# Tuning an antibody against a Knr4/Smi1-like protein

The target is a Knr4/Smi1-like domain-containing protein from Bacillota.

Target sequence: MNLNAFGKATEESIEELEEFLGFLLPEDYKKFLSEYNGGTSKVRYSKFFVKELNQEIPLDVLYGIGVKKTFDLSECYEEFEEDMLPTSLIIGDDPSSGLIVLITDTENHGVYYWDHSFYFPQSSEEENTYKIADSFKDFINGLKNP

Starting antibody Fv, numbered sequentially along each chain: VH: QVQLQESGPGLVKPSETLSLTCTVSGFSVTAFNAHWVRQAPGKGLEWLGVINYEGNTKYNTPFTSRLTISVDTSKNQFSLKLSSVTAADTAVYYCARLYFRYFDHWGQGTLVTVSS VL: EIVLTQSPDFQSVTPKEKVTITCRASQSVRSSLHWYQQKPDQSPKLLIKHASRLESGIPSRFSGSGSGTDFTLTINSLEAEDAATYYCQQGYRLPYTFGQGTKLEIK

Backbone model:
């Protein structure tokens, strides 16, 4: 993992996060939280590809539990909840305004890139949101490291 | 035409295991989170737990030691087992589909009576 | 867990009247508050989702309002088929919880 990890999240804190969110998280993502609990980018970014934009996007931060407010999963969830699809969790960002979103709904589950630069949130996340992986593990394994 | 239908024995003896099946038609069991909710006679609704698309479960705290929810994709079914039952477990049991944060489809419910 | 308290528990009503049912949450559930109708020997039926959105196929005499902790279900011009028990449900945090129910009967 090309990130400076925040440290390990406890099983209890992950369960409390699920209770707070009102939905279950995928097992591979919970394992990541238990092992790394998110992290900040090192000097050089890992990158992921967004097919619809035909662009490689740098990964800046993966968010965690009980960390700085700007990188905290629960704090970010509360900030954006009303602007997002139900059962979505913002799990990280790029260096600008793009957001990495984990969707946990069984029909649409996966990791998505939300191009949050549009001025009209009512135009929906569905129009500005692009699937980048079928699972968190696939997202991590698909990163192009420096 | 999504349909959910609960089935199982209507009578269970105390200390035994209550076992129910939710048969799904018109939709794949792998395409939604299934929830179990029960309602004691003349009482309100009580959420029991959920199973997600990975087969992972979360149970309401009072039931964590006794409740098992599972899925059988080959039969397109969910199952509920509640061990060590007492008269307090007498209820109508529902399986329900969660769409986002609300239940948009409910089974017809099945009454389970716990009695000697 | 989040406790939902409905008021009233029971109401006997005359057709054509306006009926108001309240649901109060012990802590904020934002807009994740949903309303169900349950008739005798039937499963619950979704009426209102996200506090104020009418479910498809539900008559327009039903409406919902509120956010945070205080929510209201309104039936404008009650009809005989509206005799039922009504439940609110929060989907904000696990465990999901329901109000105790409000039973409406026709005079």
């Amino acid at each position: 993992m090309n990130l400076n990890a925040f440290g390990k999240a406890t099983e209890e804190s992950i369960e409390e996060l699920e209770e707070f969110l009102g939905f279950l998280l995928p097992e591979d993502y919970k394992k990541f939280l238990s092992e790394y609990n998110g992290g900040t980018s090192k000097v050089r970014y890992s990158k992921f590809f967004v097919k619809e934009l035909n662009q490689e996007i740098p990964l800046d931060v993966l968010y965690g539990i009980g960390v700085k407010k700007t990188f905290d999963l629960s704090e970010c969830y509360e900030e954006f909840e009303e602007d997002m699809l139900p059962t979505s969790l913002i799990i990280g960002d790029d260096p600008s305004s793009g957001l990495i979103v984990l969707i946990t709904d069984t029909e649409n589950h996966g990791v998505y890139y939300w191009d949050h630069s549009f001025y009209f949130p009512q135009s929906s996340e569905e129009e500005n949101t692009y699937k980048i992986a079928d699972s968190f593990k696939d997202f991590i394994n698909g990163l192009k490291n420096p | 035409q999504v349909q959910l239908q609960e089935s199982g024995p209507g009578l269970v003896k105390p200390s035994e295991t209550l076992s129910l099946t939710c048969t799904v038609s018109g939709f794949s069991v792998t395409a939604f989170n299934a929830h179990w909710v029960r309602q004691a006679p003349g009482k309100g609704l009580e959420w029991l737990g959920v199973i997600n698309y990975e087969g992972n479960t979360k149970y309401n705290t009072p039931f964590t030691s006794r409740l098992t929810i599972s899925v059988d994709t080959s039969k397109n079914q969910f199952s509920l087992k509640l061990s060590s039952v007492t008269a307090a477990d007498t209820a109508v049991y529902y399986c329900a589909r969660l769409y986002f944060r609300y239940f948009d489809h409910w089974g017809q419910g099945t009454l389970v009576t716990v009695s000697s | 867990e989040i406790v939902l308290t409905q008021s009233p528990d029971f109401q006997s009503v005359t057709p054509k009247e306006k009926v108001t049912i309240t649901c109060r949450a012990s802590q904020s559930v934002r807009s994740s508050l949903h309303w169900y109708q349950q008739k005798p020997d039937q499963s619950p039926k979704l009426l209102i989702k996200h506090a104020s959105r009418l479910e498809s196929g539900i008559p327009s005499r039903f409406s919902g309002s509120g956010s945070g902790t205080d929510f209201t279900l309104t039936i404008n011009s009650l009809e005989a088929e509206d005799a039922a028990t009504y439940y609110c449900q929060q989907g904000y945090r696990l465990p999901y919880t329901f109000g105790q129910g409000t039973k409406l009967e026709i005079k």

Every structure and binding verdict here comes from computation, not measurement.

## 1. Heavy Y53F and F100R, light R93K

With these three substitutions, the complex is predicted to be less stable. In the starting design, our first template, heavy Tyr53 rests against target Thr106 and His109, heavy Phe100 against target Pro86, and light Arg93 against target Phe20. The candidate has no reliable pose, so its new contacts are unknown.

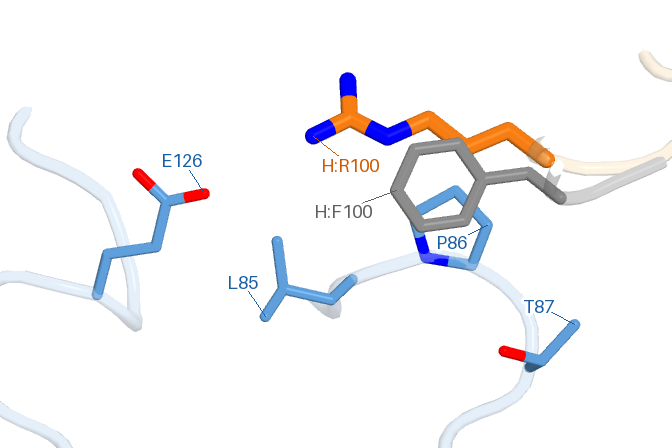
Heavy F100R overlaid on the template's pose near target Leu85, Pro86 and Thr87, with the old side chain gray, the new one orange and target residues blue. Each close-up shows one of several predicted models, with close polar atoms joined by dashes; the text goes by what most predictions agree on, which may be fewer bonds.

## 2. Heavy Y53L and N56P, light R93K

Judged against the template, this candidate's predicted hold is looser. Proline cannot reproduce the side-chain hydrogen bond from heavy Asn56 to target Glu27. However, heavy Tyr53 and light Arg93 change again too, leaving the cause open.

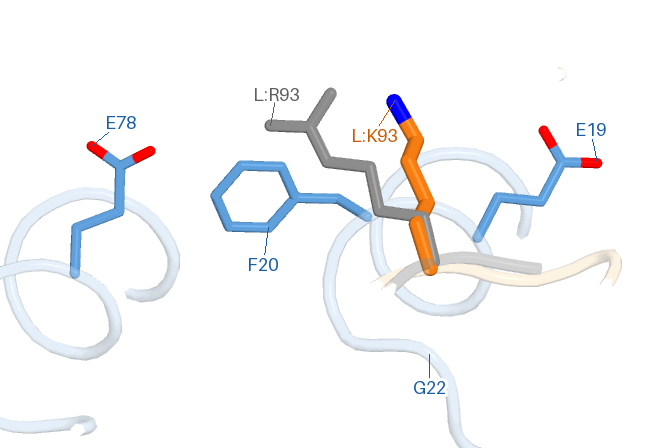
Light R93K overlaid on the template's pose near target Glu19 and Phe20.

## 3. Heavy R101F

If heavy R101F is applied alone, binding is expected to go down. Arg101, in CDR-H3, hydrogen-bonds to target Tyr77 and the backbone of target Leu21. Phenylalanine's ring offers neither charge nor hydrogen-bond donors, suggesting that this site needs more than bulk.

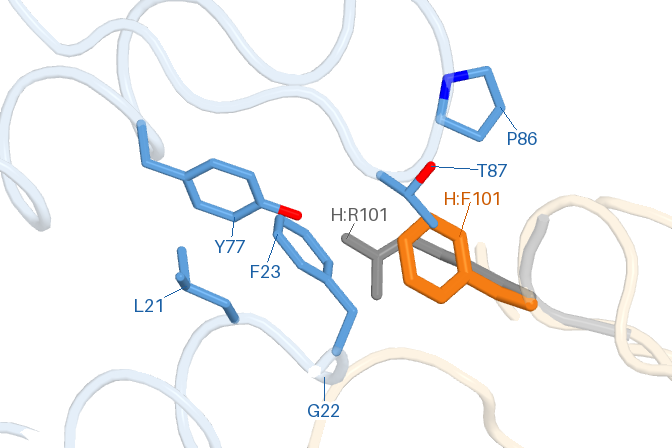
Heavy R101F overlaid on the template's pose near target Leu21 and Tyr77.

## 4. Heavy N33L, K58V and R101W

Modified through these substitutions, the binder falls in predicted affinity. Heavy Asn33 only grazes target Thr106, but heavy Lys58 forms a salt bridge with target Glu19. Replacing it and heavy Arg101 removes two positive charges facing an acidic target, a plausible cost.

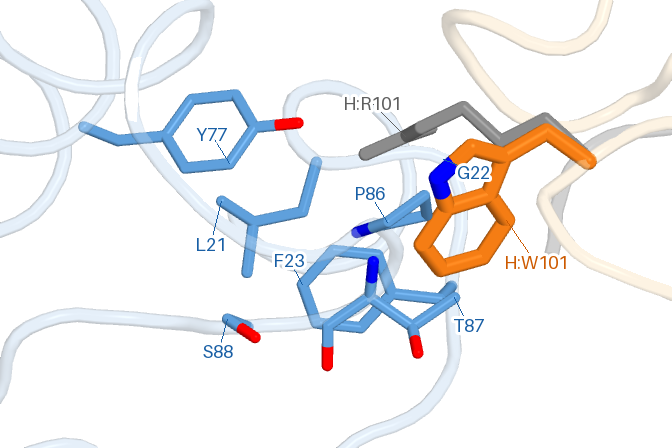
Heavy R101W overlaid on the template's pose near target Leu21, Tyr77 and Pro86.

## 5. Heavy N33Q

The summary for heavy N33Q is a large predicted improvement. Where asparagine hardly reaches the target, glutamine lies against target Phe23 and Leu24. It hydrogen-bonds to the backbones of target Leu24 and Thr104, and to that threonine's side chain. One extra methylene apparently brings the amide within reach of these partners.

The pose also shifts. Heavy Ala31 gains contact with target Asp105, and heavy Tyr53 with target Pro26 and Thr104. Heavy Arg101 gives up its earlier hydrogen bonds, and light Arg30 its salt bridge to target Glu81. This candidate becomes the template.

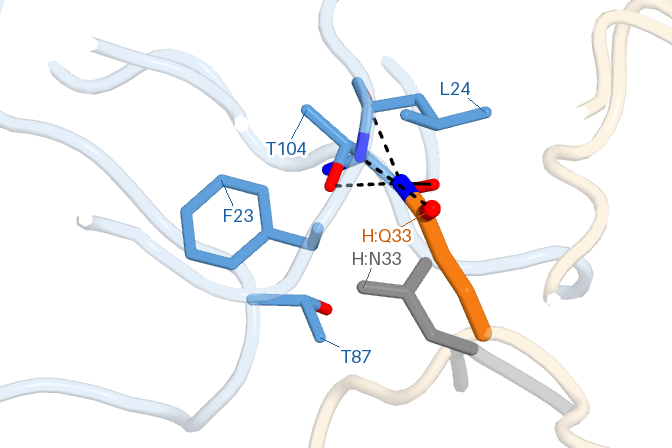
Heavy N33Q, with the old binder overlaid on the new pose, beside target Phe23, Leu24, Thr87 and Thr104.

## 6. Heavy A31Q, E54M and Y99F

The predicted call on this trio is sharply reduced binding. Heavy Ala31 sits against target Pro86, Thr87 and Asp105, where glutamine may be too large. Methionine cannot replace heavy Glu54's hydrogen bond to the backbone of target Glu27, and heavy Tyr99, beside target Pro86, loses its hydroxyl. Any of these could contribute.

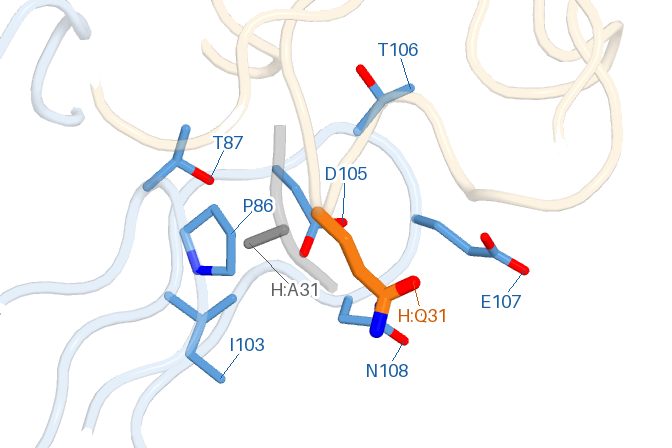
Heavy A31Q overlaid on the template's pose near target Pro86, Thr87 and Asp105.

## 7. Heavy Q33E and F100P, light R93K

Assuming the binder acquires all three, the modelled complex is far less stable. Glutamate keeps heavy Gln33's shape, but its charged side chain cannot donate hydrogen bonds. Proline removes heavy Phe100's ring from a target patch including Glu81, Glu82 and Pro86. Light Arg93, now paired with target Glu19, changes too, so the effects cannot be separated.

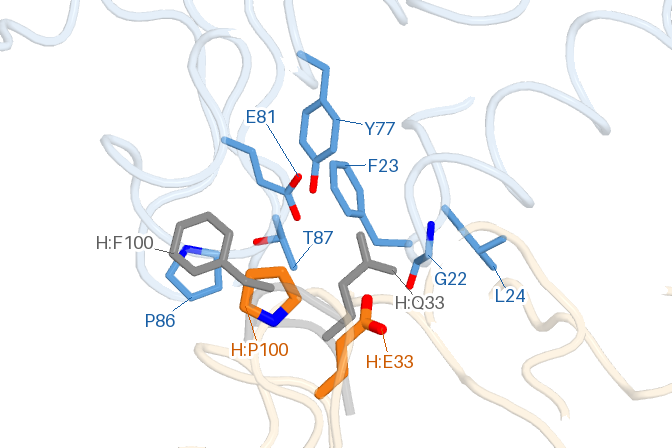
Heavy Q33E and F100P with target Phe23, Leu24, Glu81 and Pro86.

## 8. Light Y92V, R93N and L94K

Compared with the template, this candidate has a much looser predicted grip. Light Tyr92 leans on target Phe20, light Arg93 forms a salt bridge with target Glu19, and light Leu94 contacts target Glu19 and Gly22, bonding backbone to backbone with the former. Rewriting this stretch of CDR-L3 probably sacrifices both fit and charge pairing.

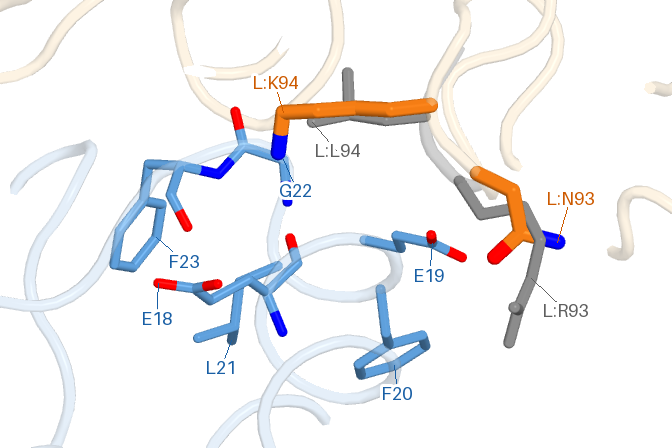
Light L94K and R93N overlaid on the template's pose near target Glu19, Phe20 and Gly22.

## 9. Heavy E54D

If heavy E54D is applied, predicted binding drops steeply. Glu54 touches target Pro26 and hydrogen-bonds to the backbone of target Glu27, despite the like charge of target Asp28 nearby. Aspartate keeps the charge but is one methylene shorter. Lost reach is the likely explanation, though no dependable pose confirms it.

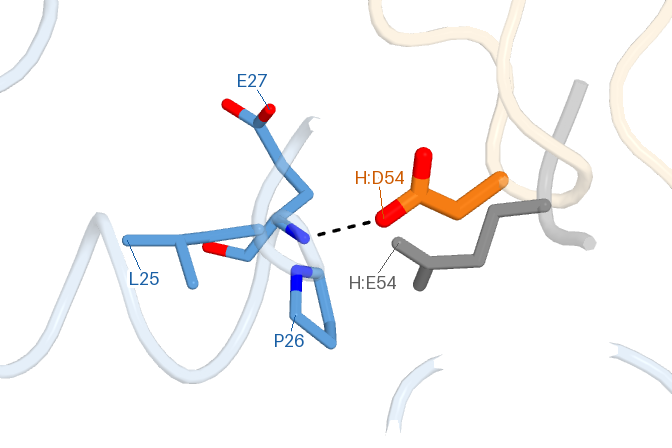
Heavy E54D beside target Leu25, Pro26 and Glu27.

## 10. Heavy T30D and N56P, light Y96R

With the binder modified this way, computed affinity falls a long way. Proline again removes the amide linking heavy Asn56 to target Glu27 and may distort CDR-H2. Heavy Thr30 only skims target Asp105 and Asn108, as light Tyr96 does target Leu21 and Gly22, but new charges there could also be unwelcome.

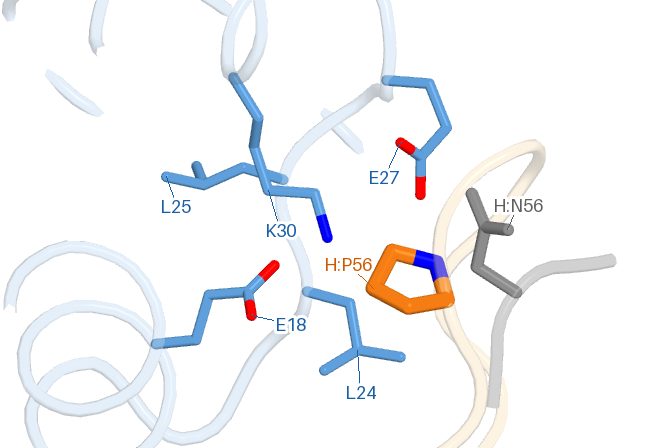
Heavy N56P overlaid on the template's pose near target Leu24 and Glu27.

## 11. Heavy G26R, L98V and Y99R

Together, these substitutions amount to a predicted improvement, which the contacts do not readily explain. Heavy position 26 has no lasting target contact before or after, heavy Val98 loses leucine's contact with target Gly22, and heavy Arg99 meets target Pro86 as tyrosine does. Other contacts disappear, including heavy Gln33's bond to the side chain of target Thr104. Added positive charge may simply suit the acidic target. All three substitutions enter the template.

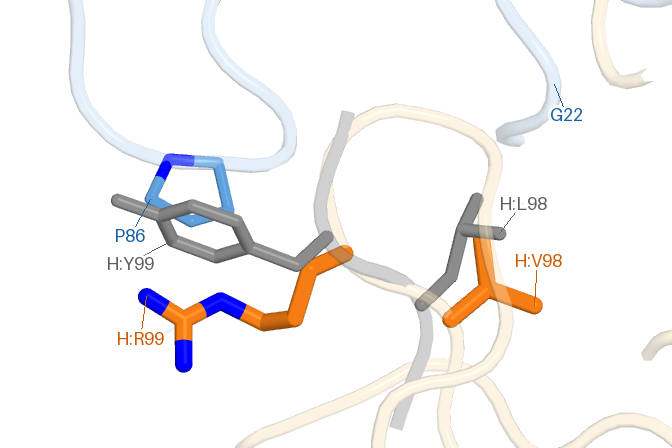
Heavy Y99R and L98V with target Gly22 and Pro86.

## 12. Heavy Q33N, E54I and N56I

For this combination, the predicted call is greatly reduced binding. Shortening heavy Gln33, now against target Phe23, Leu24 and Asp105, reverses an earlier gain. The isoleucines also lack the polar groups through which heavy Glu54 and Asn56 hold target Glu27. Both losses probably matter.

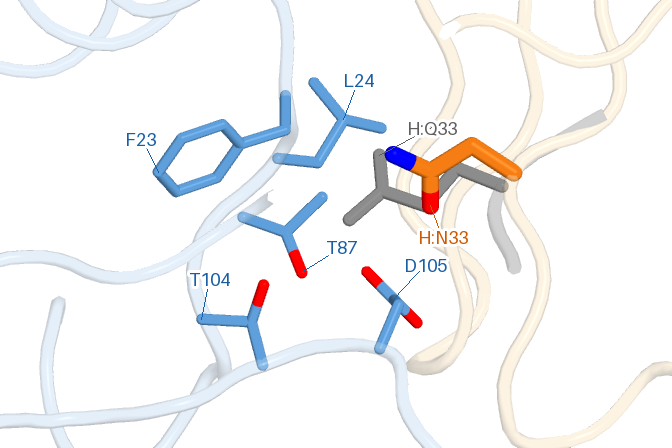
Heavy Q33N overlaid on the template's pose near target Phe23, Leu24, Thr104 and Asp105.

## 13. Heavy A31S and F100S

Once the binder acquires both serines, the complex is predicted to be more stable. Heavy Ser31 hydrogen-bonds to target Asp105, which alanine only brushes. Heavy Ser100 trades phenylalanine's contact with target Pro86 for hydrogen bonds to target Glu82 and the backbone of target Glu81. Small hydroxyl donors seem to suit these acidic patches, although neither is tested alone.

Elsewhere, heavy Gln33 regains its bonds to target Thr104, while heavy Arg101 loses a bond to the backbone of target Phe20, and light Arg53 a salt bridge with target Glu82. Both serines join the template.

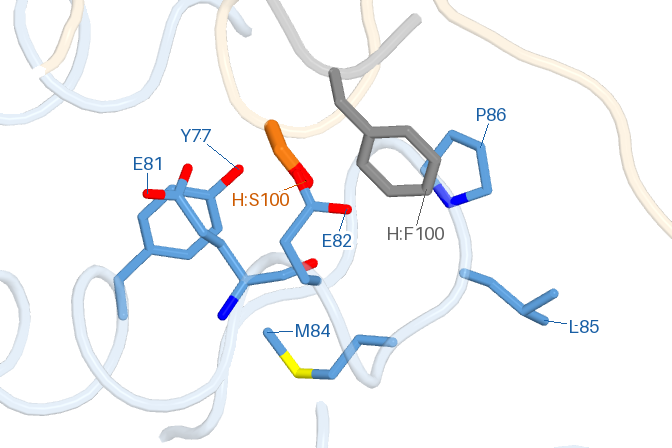
Heavy F100S beside target Glu81, Glu82 and Pro86.

## 14. Heavy E54R and R101K, light R30K

Set against the template, this candidate's predicted hold is far looser. Heavy E54R reverses the charge of a group bonded to the backbone of target Glu27. Heavy Arg101 now lies along target Phe20, Leu21 and Tyr77 while bridging target Glu78 and Glu81, and light Arg30 also pairs with target Glu78. Lysine keeps the charge but may not match arginine's broad, flat tip. No single substitution can be blamed.

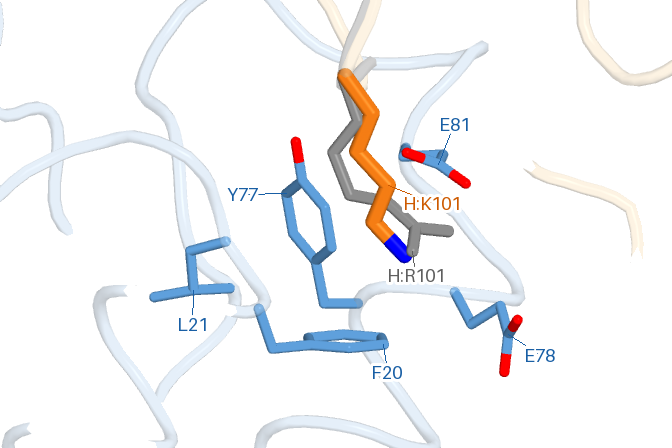
Heavy R101K overlaid on the template's pose near target Tyr77, Glu78 and Glu81.

## What the predictions favor

The best design is candidate 13, predicted to bind far better than the start. It carries heavy G26R, A31S, N33Q, L98V, Y99R and F100S.

Final sequence: VH: QVQLQESGPGLVKPSETLSLTCTVSRFSVTSFQAHWVRQAPGKGLEWLGVINYEGNTKYNTPFTSRLTISVDTSKNQFSLKLSSVTAADTAVYYCARVRSRYFDHWGQGTLVTVSS VL: EIVLTQSPDFQSVTPKEKVTITCRASQSVRSSLHWYQQKPDQSPKLLIKHASRLESGIPSRFSGSGSGTDFTLTINSLEAEDAATYYCQQGYRLPYTFGQGTKLEIK

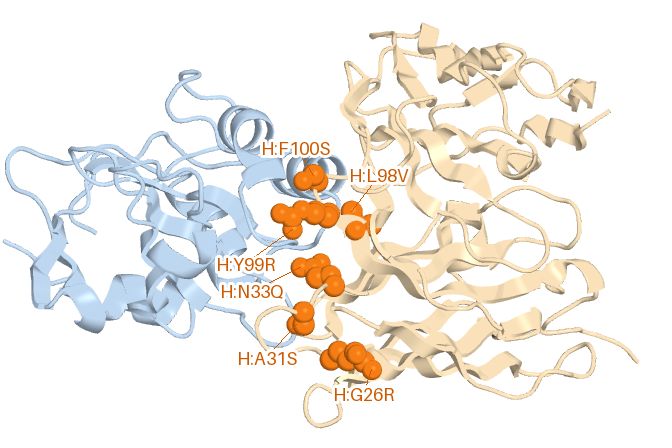
The final complex, with the target pale blue, the binder pale orange and side chains that differ from the start as orange spheres.

The clearest preferences come from single substitutions. The predictions favor glutamine at heavy 33, reaching target Leu24 and Thr104; glutamate at heavy 54, reaching the backbone of target Glu27; and arginine at heavy 101, beside target Tyr77 and its acidic neighbors.

Grouped substitutions give more tentative support to serines at heavy 31 and 100, facing target Asp105 and Glu82, and to added positive charge. They also favor keeping heavy Asn56's amide at target Glu27, and heavy Lys58 and light Tyr92, Arg93 and Leu94 around target Glu19 and Phe20.

The predictions discourage shortening heavy Gln33 or Glu54, putting an aromatic ring at heavy 101 and, less certainly, adding prolines to the contact loops. Above all, they favor polar side chains of the length needed to meet this target's backbone and acidic groups.